# Substitutions at a nanobody interface with Stefin-2

The target, Stefin-2: MTEYTRKIKGGLSEARPATSEIQEIADKVRPLLEEKTNEKYEKFKAIEYKVQVVQGLNYFIKMNVGRGCYLHINVLSGISSENDLELTGYQTNKAKNDELTYF

The starting nanobody, numbered sequentially rather than by an antibody scheme: EVQLVESGGGVVQPGGSLRLSCAASGFISRLSLMSWVRQAPGKGPEWVSSIIVLINHPLYADSVKGRFTISRDNSKNTLYLQMNSLRPEDTALYYCAKEELGRRGGPDYSSQGTLVTVSS

Predicted complex (target, then binder):
Amino acid sequence: MTEYTRKIKGGLSEARPATSEIQEIADKVRPLLEEKTNEKYEKFKAIEYKVQVVQGLNYFIKMNVGRGCYLHINVLSGISSENDLELTGYQTNKAKNDELTYF
Amino acid sequence: EVQLVESGGGVVQPGGSLRLSCAASGFISRLSLMSWVRQAPGKGPEWVSSIIVLINHPLYADSVKGRFTISRDNSKNTLYLQMNSLRPEDTALYYCAKEELGRRGGPDYSSQGTLVTVSS
């Protein structure tokens, strides 16, 4: 691996507004998230995300779930299997302005 | 097989702008990381910017953040680098490269390079 390649891999990106692609990722893991939190979210809108290039893509997504409530989810895209998304973690009871962090 | 052909280099004054293009022939998968890399005379390669094709996500080196914008036109299979507020230290041979996400090592493919010279 070249020096410049090492500089772009493993770092957590700056936050960006969510796109339709990010919303699709969130929607795919939504059933699992609702099962794990024992919640049925009325709203499930991706607001912003950060991404980390690993041996795949590691996403951290801020979700607006309504009523002033936010949560952060961590989704790993298994590029080596490429068709699998894994919900690797979540943080509930987040505020709108809570920064996305590695977790 | 993928071939990458870049264009748009030239001579500009400090503070000027240039737009580089990198046309790809062949299939570029959604699992690609496409990059601009530059090499100044007598120095090693320096990463400038990348785009994660799957999610259209740009990444920038600190030295160009706020001045350069990477983008991609899916329909033309073409990568762009809009370079604004150019400085003499941006003078380099610029080339584009393509790498598959998850693959270890360097880029799978790279272009020949187009010279950008920033001087008065």

All structures and binding effects described here were predicted from computer models, and none was measured.

## The binder's 52–58 stretch and residue 102

The first candidate, His57Asp, gave a large predicted loss against the starting nanobody. The binder's His57 had rested against target Arg16, Tyr49 and Val51 and formed a hydrogen bond to Tyr49. With aspartate there, the nanobody could not be placed reliably on the target. A negative charge might seem a natural partner for Arg16, but aspartate is short and costly to strip of water, and it probably could not replace the ring's packing.

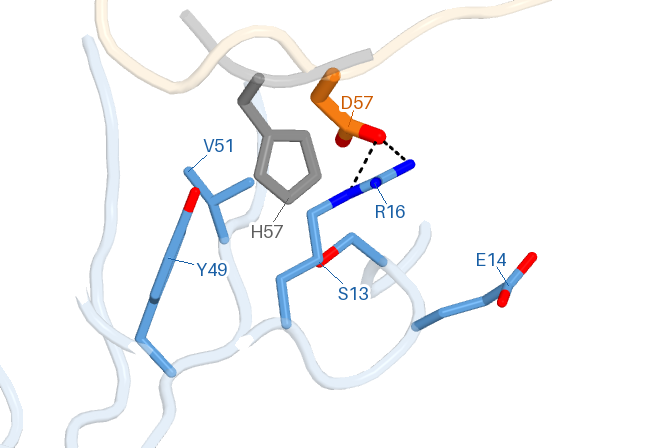
His57Asp is shown with the old side chain in gray, the new one in orange and target residues, including Arg16, Tyr49 and Val51, in blue. Each close-up shows one of several predicted models, with close polar atoms joined by dashes; the text counts only contacts that most of the models share.

Pro58Asp/Gly102Arg was predicted to bind better and became the parent sequence, the design on which further substitutions were made. Where Pro58 had simply leaned on target Arg16, Asp58 formed a salt bridge and a backbone hydrogen bond with it. Arg102, like the glycine before it, only grazed the target loops around Gln55 and Gly56. The binder also shifted, adding a backbone hydrogen bond between its Leu101 and target Gly56 and bringing its Arg103 against target Ile79. The new charge pair is an attractive explanation, although neither substitution was tested alone here.

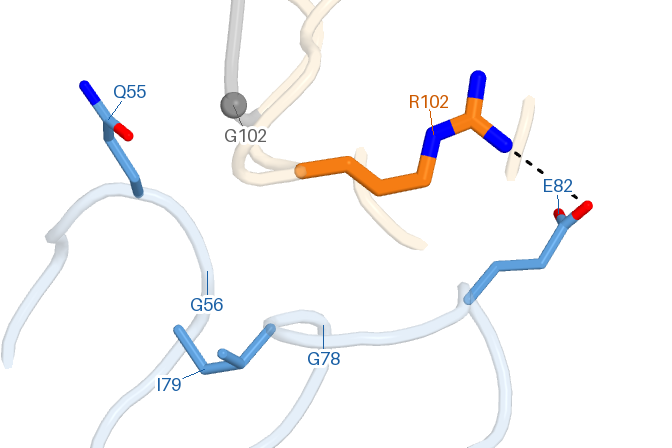
Gly102Arg is shown with target Gln55, Gly56, Gly78, Ile79 and Glu82.

Ile55Asp left predicted binding about the same and was not kept. Isoleucine had packed against target Val51 and Tyr59. Aspartate lost Val51 but stayed against Tyr59 and hydrogen-bonded to it, while the binder's Ile52 picked up the Val51 contact. A polar bond and a small rearrangement may have offset the lost hydrophobic packing.

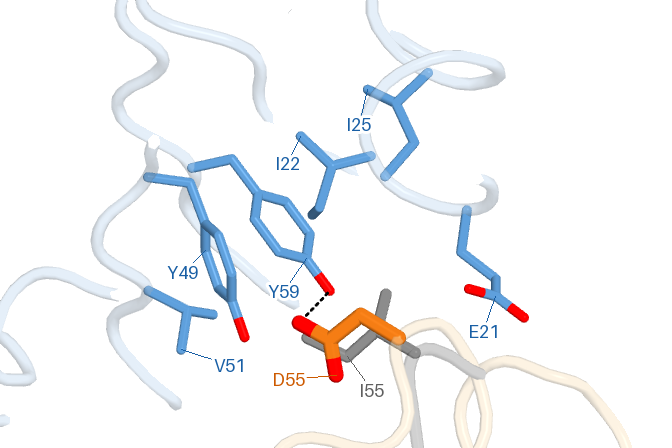
Ile55Asp is shown among target residues including Ile22, Val51 and Tyr59.

With Leu31Tyr/Arg102Gly, the prediction was essentially unchanged, and the parent sequence stood. Leu31 had lain against target Leu57, Gly78 and Glu82, whereas tyrosine only brushed Asp84. Gly102 made a backbone hydrogen bond with target Gln55, but the one between binder Leu101 and target Gly56 disappeared. A neutral pair like this can hide opposing effects, so it did not show that each substitution was harmless.

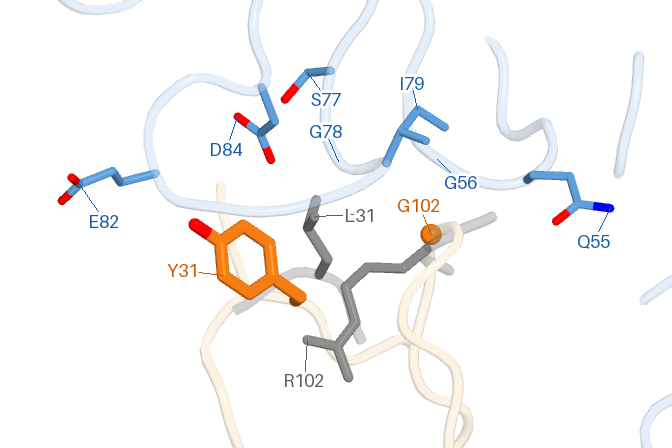
Leu31Tyr/Arg102Gly is shown with target residues including Gln55, Gly78, Glu82 and Asp84.

Ile52Asn was predicted to bind far worse. The binder's Ile52 had sat against target Val53 and Leu57, and the asparagine variant yielded no dependable model of the complex. Those aliphatic target side chains offer an amide no hydrogen-bonding partner, which suggests that this spot needs a nonpolar residue.

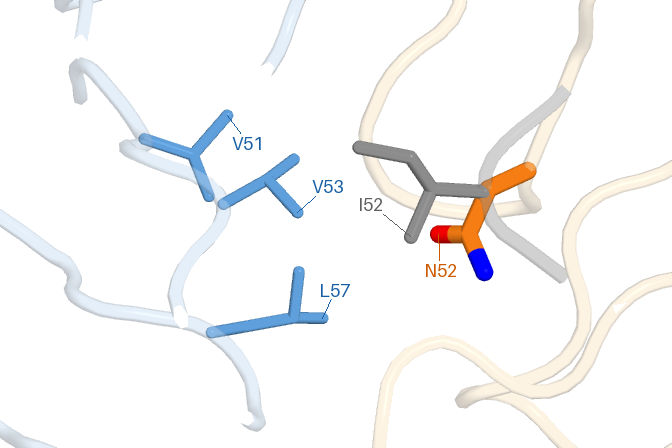
Ile52Asn is shown beside target Val51, Val53 and Leu57.

His57Glu/Asp58His brought a large predicted loss. In the parent sequence, His57 hydrogen-bonded to target Arg16 and Tyr49 while packing against them and Val51, and Asp58 held the salt bridge to Arg16. The candidate had no trustworthy docked arrangement. It still offered an acid and a histidine, in reversed order, so the exact placement of these groups apparently mattered more than their presence in the loop.

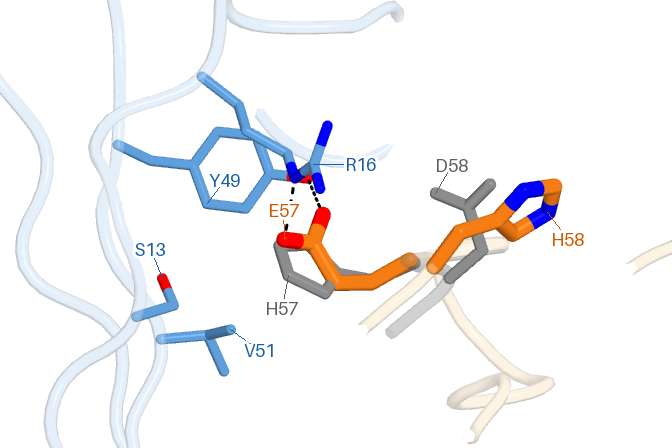
His57Glu/Asp58His is shown with target Ser13, Arg16, Tyr49 and Val51.

## The target loops around Gly56 and Gly78

Arg102Ala made no appreciable difference to predicted binding, and arginine stayed. Both side chains made only glancing contact near target Gln55 and Gly78. Elsewhere, new hydrogen bonds to target Thr2 and Ile79 came with lost packing on Thr5, Ile8 and Leu57. The arginine side chain therefore seemed to contribute little at this stage, which indirectly pointed to Asp58 in the earlier paired gain.

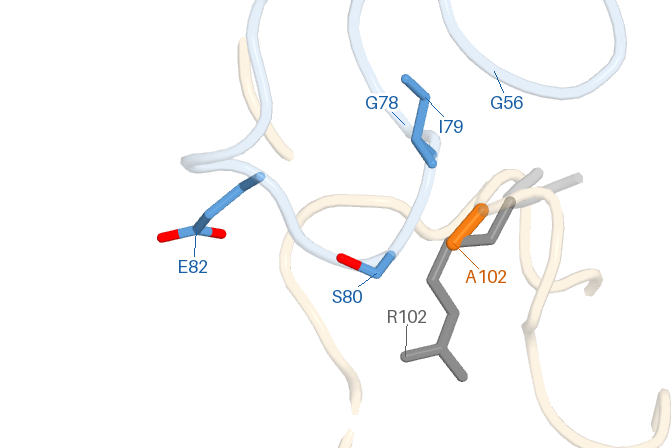
Arg102Ala is shown with target Gly56, Gly78, Ile79, Ser80 and Glu82.

Leu31Met produced a predicted gain and was carried forward. Methionine kept leucine's contacts with target Leu57, Gly78 and Glu82 and also reached Gly56. Its longer, unbranched chain can bend along an uneven surface, which may have suited these glycine-containing loops. The binder's Glu99 also gained hydrogen bonding to target Thr2, and its Arg102 settled against Ser81, so part of the benefit could have been indirect.

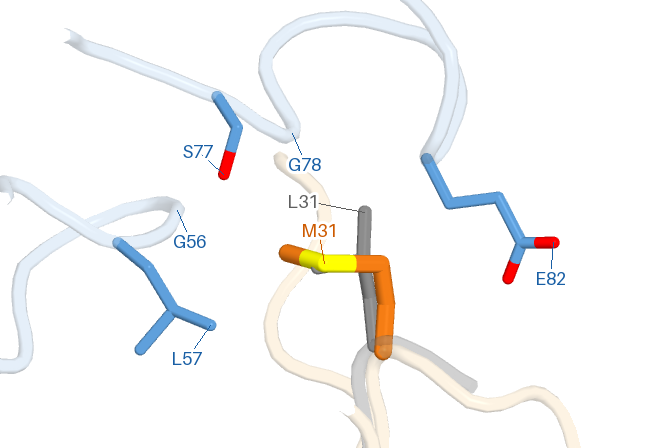
Leu31Met is shown with target Gly56, Leu57, Ser77, Gly78 and Glu82.

## The surface around target Glu21 and Tyr59

The next candidate, Leu54Ala, was predicted to bind better and became the parent sequence. Both leucine and alanine merely skimmed target Glu21, Leu57 and Tyr59, so the position's own contacts did not explain the result. Next door, however, the binder's Ile55 gained packing against target Glu21 and Tyr49, while the bonding between binder Glu99 and target Thr2 was lost. Trimming a poorly used side chain may have let its neighbor sit more closely.

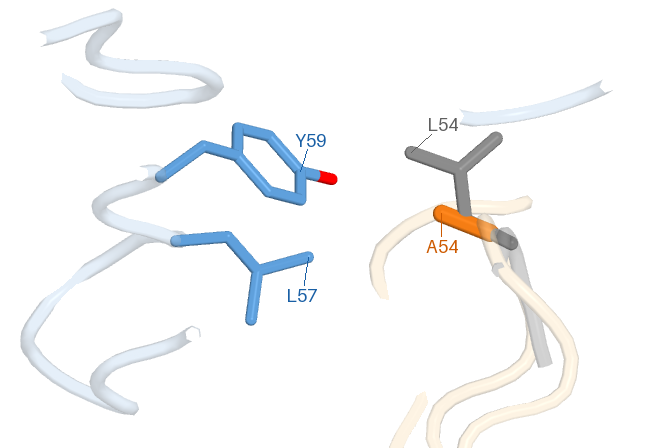
Leu54Ala is shown beside target Leu57 and Tyr59.

For Ala54Asn/Ile55Phe, the predicted loss was large. Ala54 had made little contact, but Ile55 had nestled among target Glu21, Ile22, Tyr49, Val51 and Tyr59, where a helix meets the strands. No convincing complex emerged for the candidate. Both substitutions added bulk, making crowding a plausible cause, though the blame could not be assigned to either one.

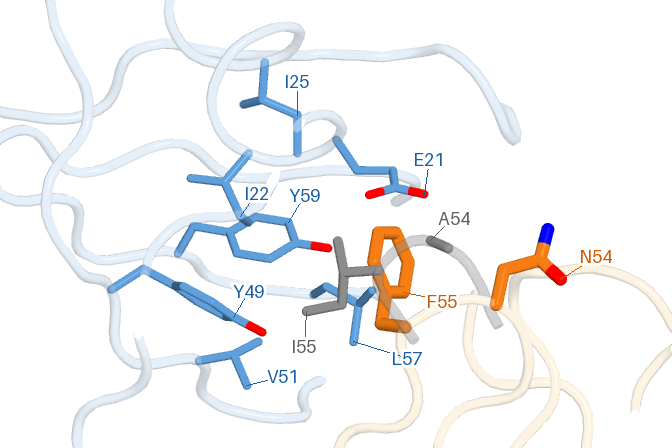
Ala54Asn/Ile55Phe is shown among target residues including Glu21, Ile22, Tyr49, Val51 and Tyr59.

## The target loop carrying Glu82

Arg30Lys/Ser32Thr gave a predicted gain, and both substitutions entered the parent sequence. Arg30 had scarcely reached target Asn83, whereas Lys30 made a backbone hydrogen bond with Glu82. Neither serine nor threonine at binder position 32 had a lasting target contact. Farther away, binder Leu33 met target Tyr4, Trp47 met Glu3, and Tyr60 formed a backbone hydrogen bond with Lys7, although binder Leu101 lost its bond to Gly56. These conservative changes may have reseated the binder against the target's N-terminal helix, but their separate roles were unresolved.

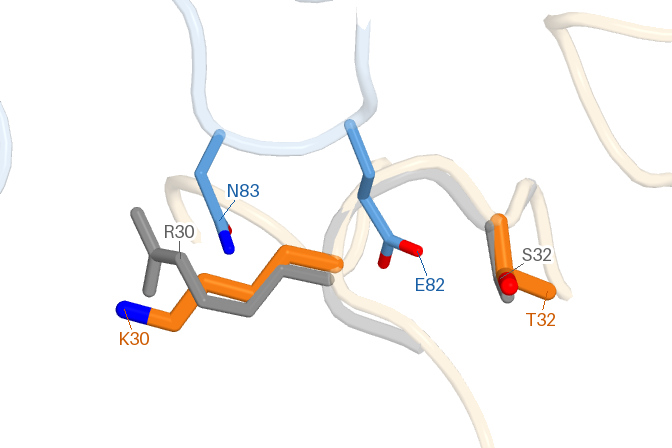
Arg30Lys/Ser32Thr is shown with target Glu82 and Asn83.

Ala54Leu/Arg102Gly was predicted to bind far worse. By now Arg102 hydrogen-bonded to the backbone of target Gly78 and Ser80 and lay against Gly78, Ser81 and Glu82. Glycine traded all this for a backbone bond with Gln55, while position 54 remained marginal to the interface. The binder shifted and lost its recently acquired contacts from Lys30, Leu33 and Trp47. Removing the arginine had been tolerated earlier, so it may have become more valuable in its new setting, although restoring Leu54 also undid an earlier gain.

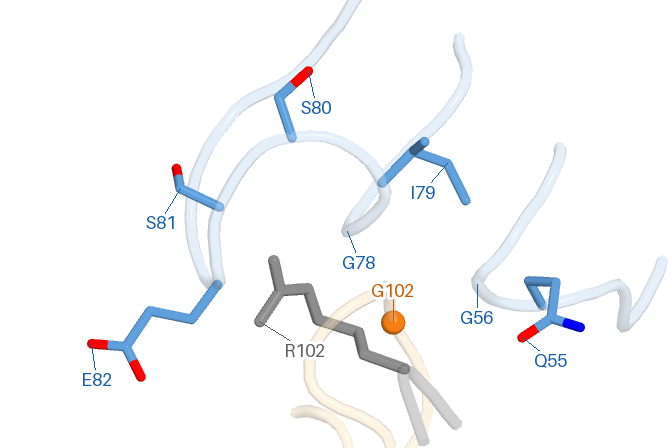
Arg102Gly is shown with target residues including Gln55, Gly78, Ser80, Ser81 and Glu82.

## The target's strands and Arg16

Ile52Arg/Leu59Phe led to a large predicted loss. Binder Ile52 had contacted target Leu57, and binder Leu59 had contacted target Ile8, but the candidate's position on the target could not be established. A long, charged side chain at 52 probably suited the nonpolar patch as poorly as asparagine had. The bulkier ring at 59 could also have contributed.

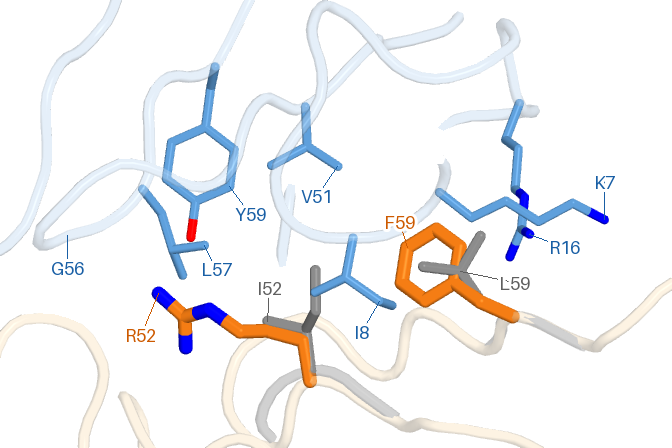
Ile52Arg/Leu59Phe is laid onto the earlier design's pose, with target residues including Ile8, Val51 and Leu57.

Ala54Arg/Asp58Pro came out far worse in predicted binding. Proline still touched target Arg16 but gave up the salt bridge and backbone hydrogen bond. Arg54 packed against target Leu57, yet brought its positive charge close to target Lys28. The binder moved, again losing contacts with target Glu3, Tyr4 and Glu82. Lost attraction and added repulsion were both plausible causes, and this pair could not separate them.

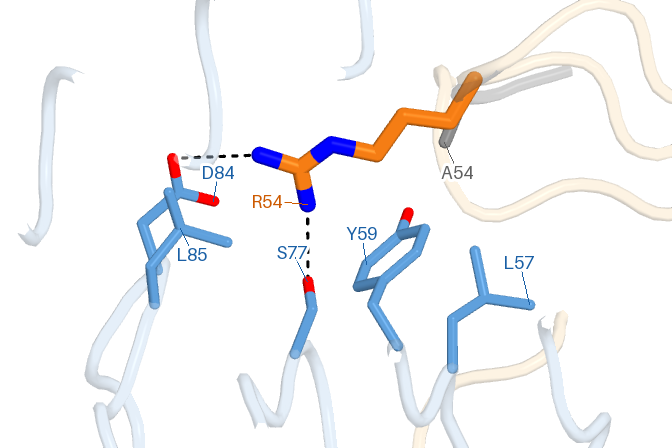
Ala54Arg is shown with target Leu57, Tyr59, Ser77, Asp84 and Leu85.

His57Phe/Arg102Leu resulted in a predicted loss. Phenylalanine preserved the packing against target Arg16, Tyr49 and Val51 and added Ser13, but could not hydrogen-bond to Tyr49. Leucine likewise stayed against target Gly78, Ser81 and Glu82 without arginine's bonds to the loop backbone. Binder Ile55 also slipped away from target Glu21. Both substitutions kept surface contact while removing polar groups, suggesting that hydrogen bonding mattered at one or both sites.

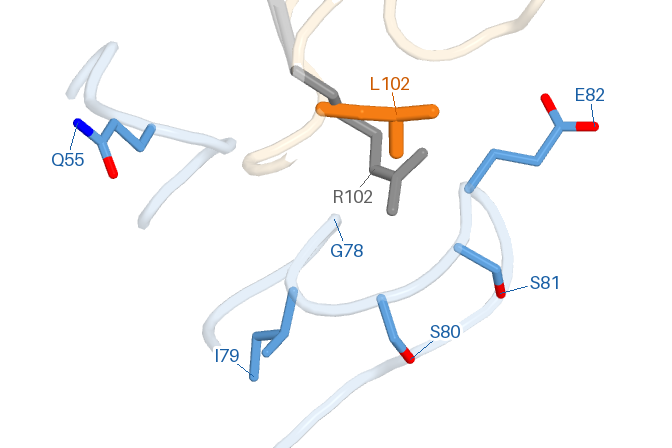
Arg102Leu is shown with target residues including Gly78, Ser80, Ser81 and Glu82.

## The target's N-terminal helix

Leu33Gly was predicted to bind far worse. The binder's Leu33 had covered target Tyr4 and Ile8, which lie on the same face of the helix, and without it no reliable binding arrangement was found. Glycine removed that hydrophobic surface and may also have loosened the binder's backbone.

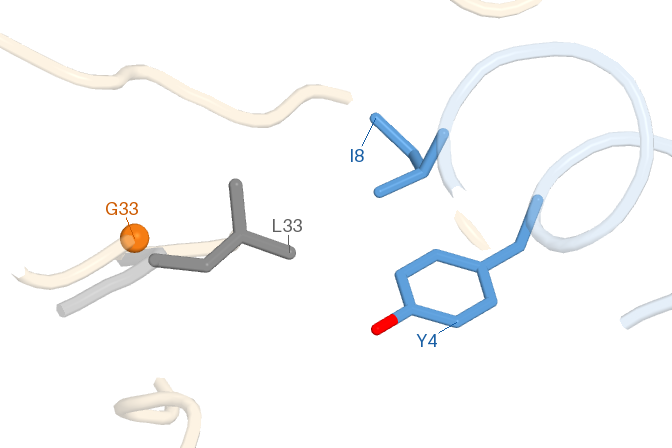
Leu33Gly is laid onto the earlier design's pose beside target Tyr4 and Ile8.

Glu99Gly caused a large predicted loss. Glutamate had formed a salt bridge with target Lys9 and a hydrogen bond with Tyr4, whereas glycine made no persistent contact. Contacts from binder Trp47 and Asp62 to target Glu3, and from binder Tyr60 to target Lys7, vanished too. Glu99 thus appeared to help position the whole helix against the binder.

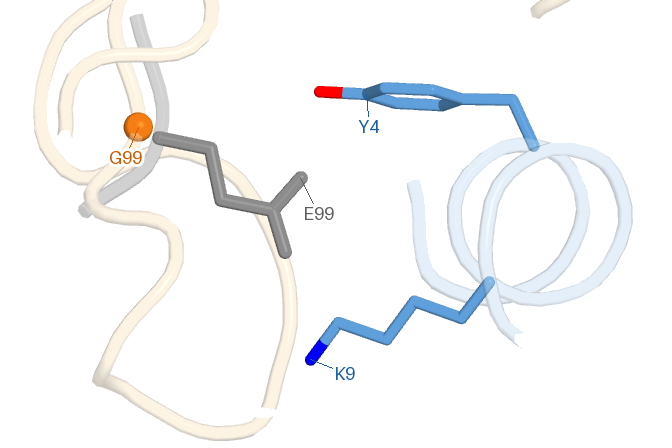
Glu99Gly is shown with target Tyr4 and Lys9.

## The whole interface

The best design carried Arg30Lys/Leu31Met/Ser32Thr/Leu54Ala/Pro58Asp/Gly102Arg. It was predicted to bind far better than the starting nanobody, and its interface was modelled with confidence.

Its sequence: EVQLVESGGGVVQPGGSLRLSCAASGFISKMTLMSWVRQAPGKGPEWVSSIIVAINHDLYADSVKGRFTISRDNSKNTLYLQMNSLRPEDTALYYCAKEELRRRGGPDYSSQGTLVTVSS

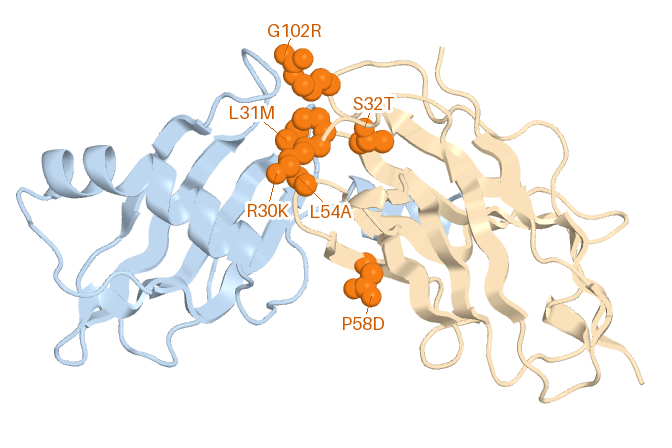
The final complex is shown with the target in pale blue, the binder in pale orange and the side chains that differ from the start as orange spheres.

The predictions favored a binder that held the target's N-terminal helix with a hydrophobic Leu33 against Tyr4 and Ile8 and an acidic Glu99 against Lys9. Across the strands, they favored a nonpolar Ile52 by target Leu57 and, at binder position 57, a histidine that could both pack and hydrogen-bond to Tyr49. A flexible Met31 and a small Ala54 each helped as single substitutions. Evidence from paired changes also supported an acidic Asp58 facing target Arg16, Lys30 together with Thr32, and, in the later designs, an Arg102 that bonded to the loop around target Gly78.

The predictions argued against cutting binder positions 33 or 99 down to glycine, putting polar or charged residues at 52, or placing an acid at 57. Added bulk in the 54–55 pair also fared poorly, although position 55 tolerated a small acidic residue that could hydrogen-bond to target Tyr59.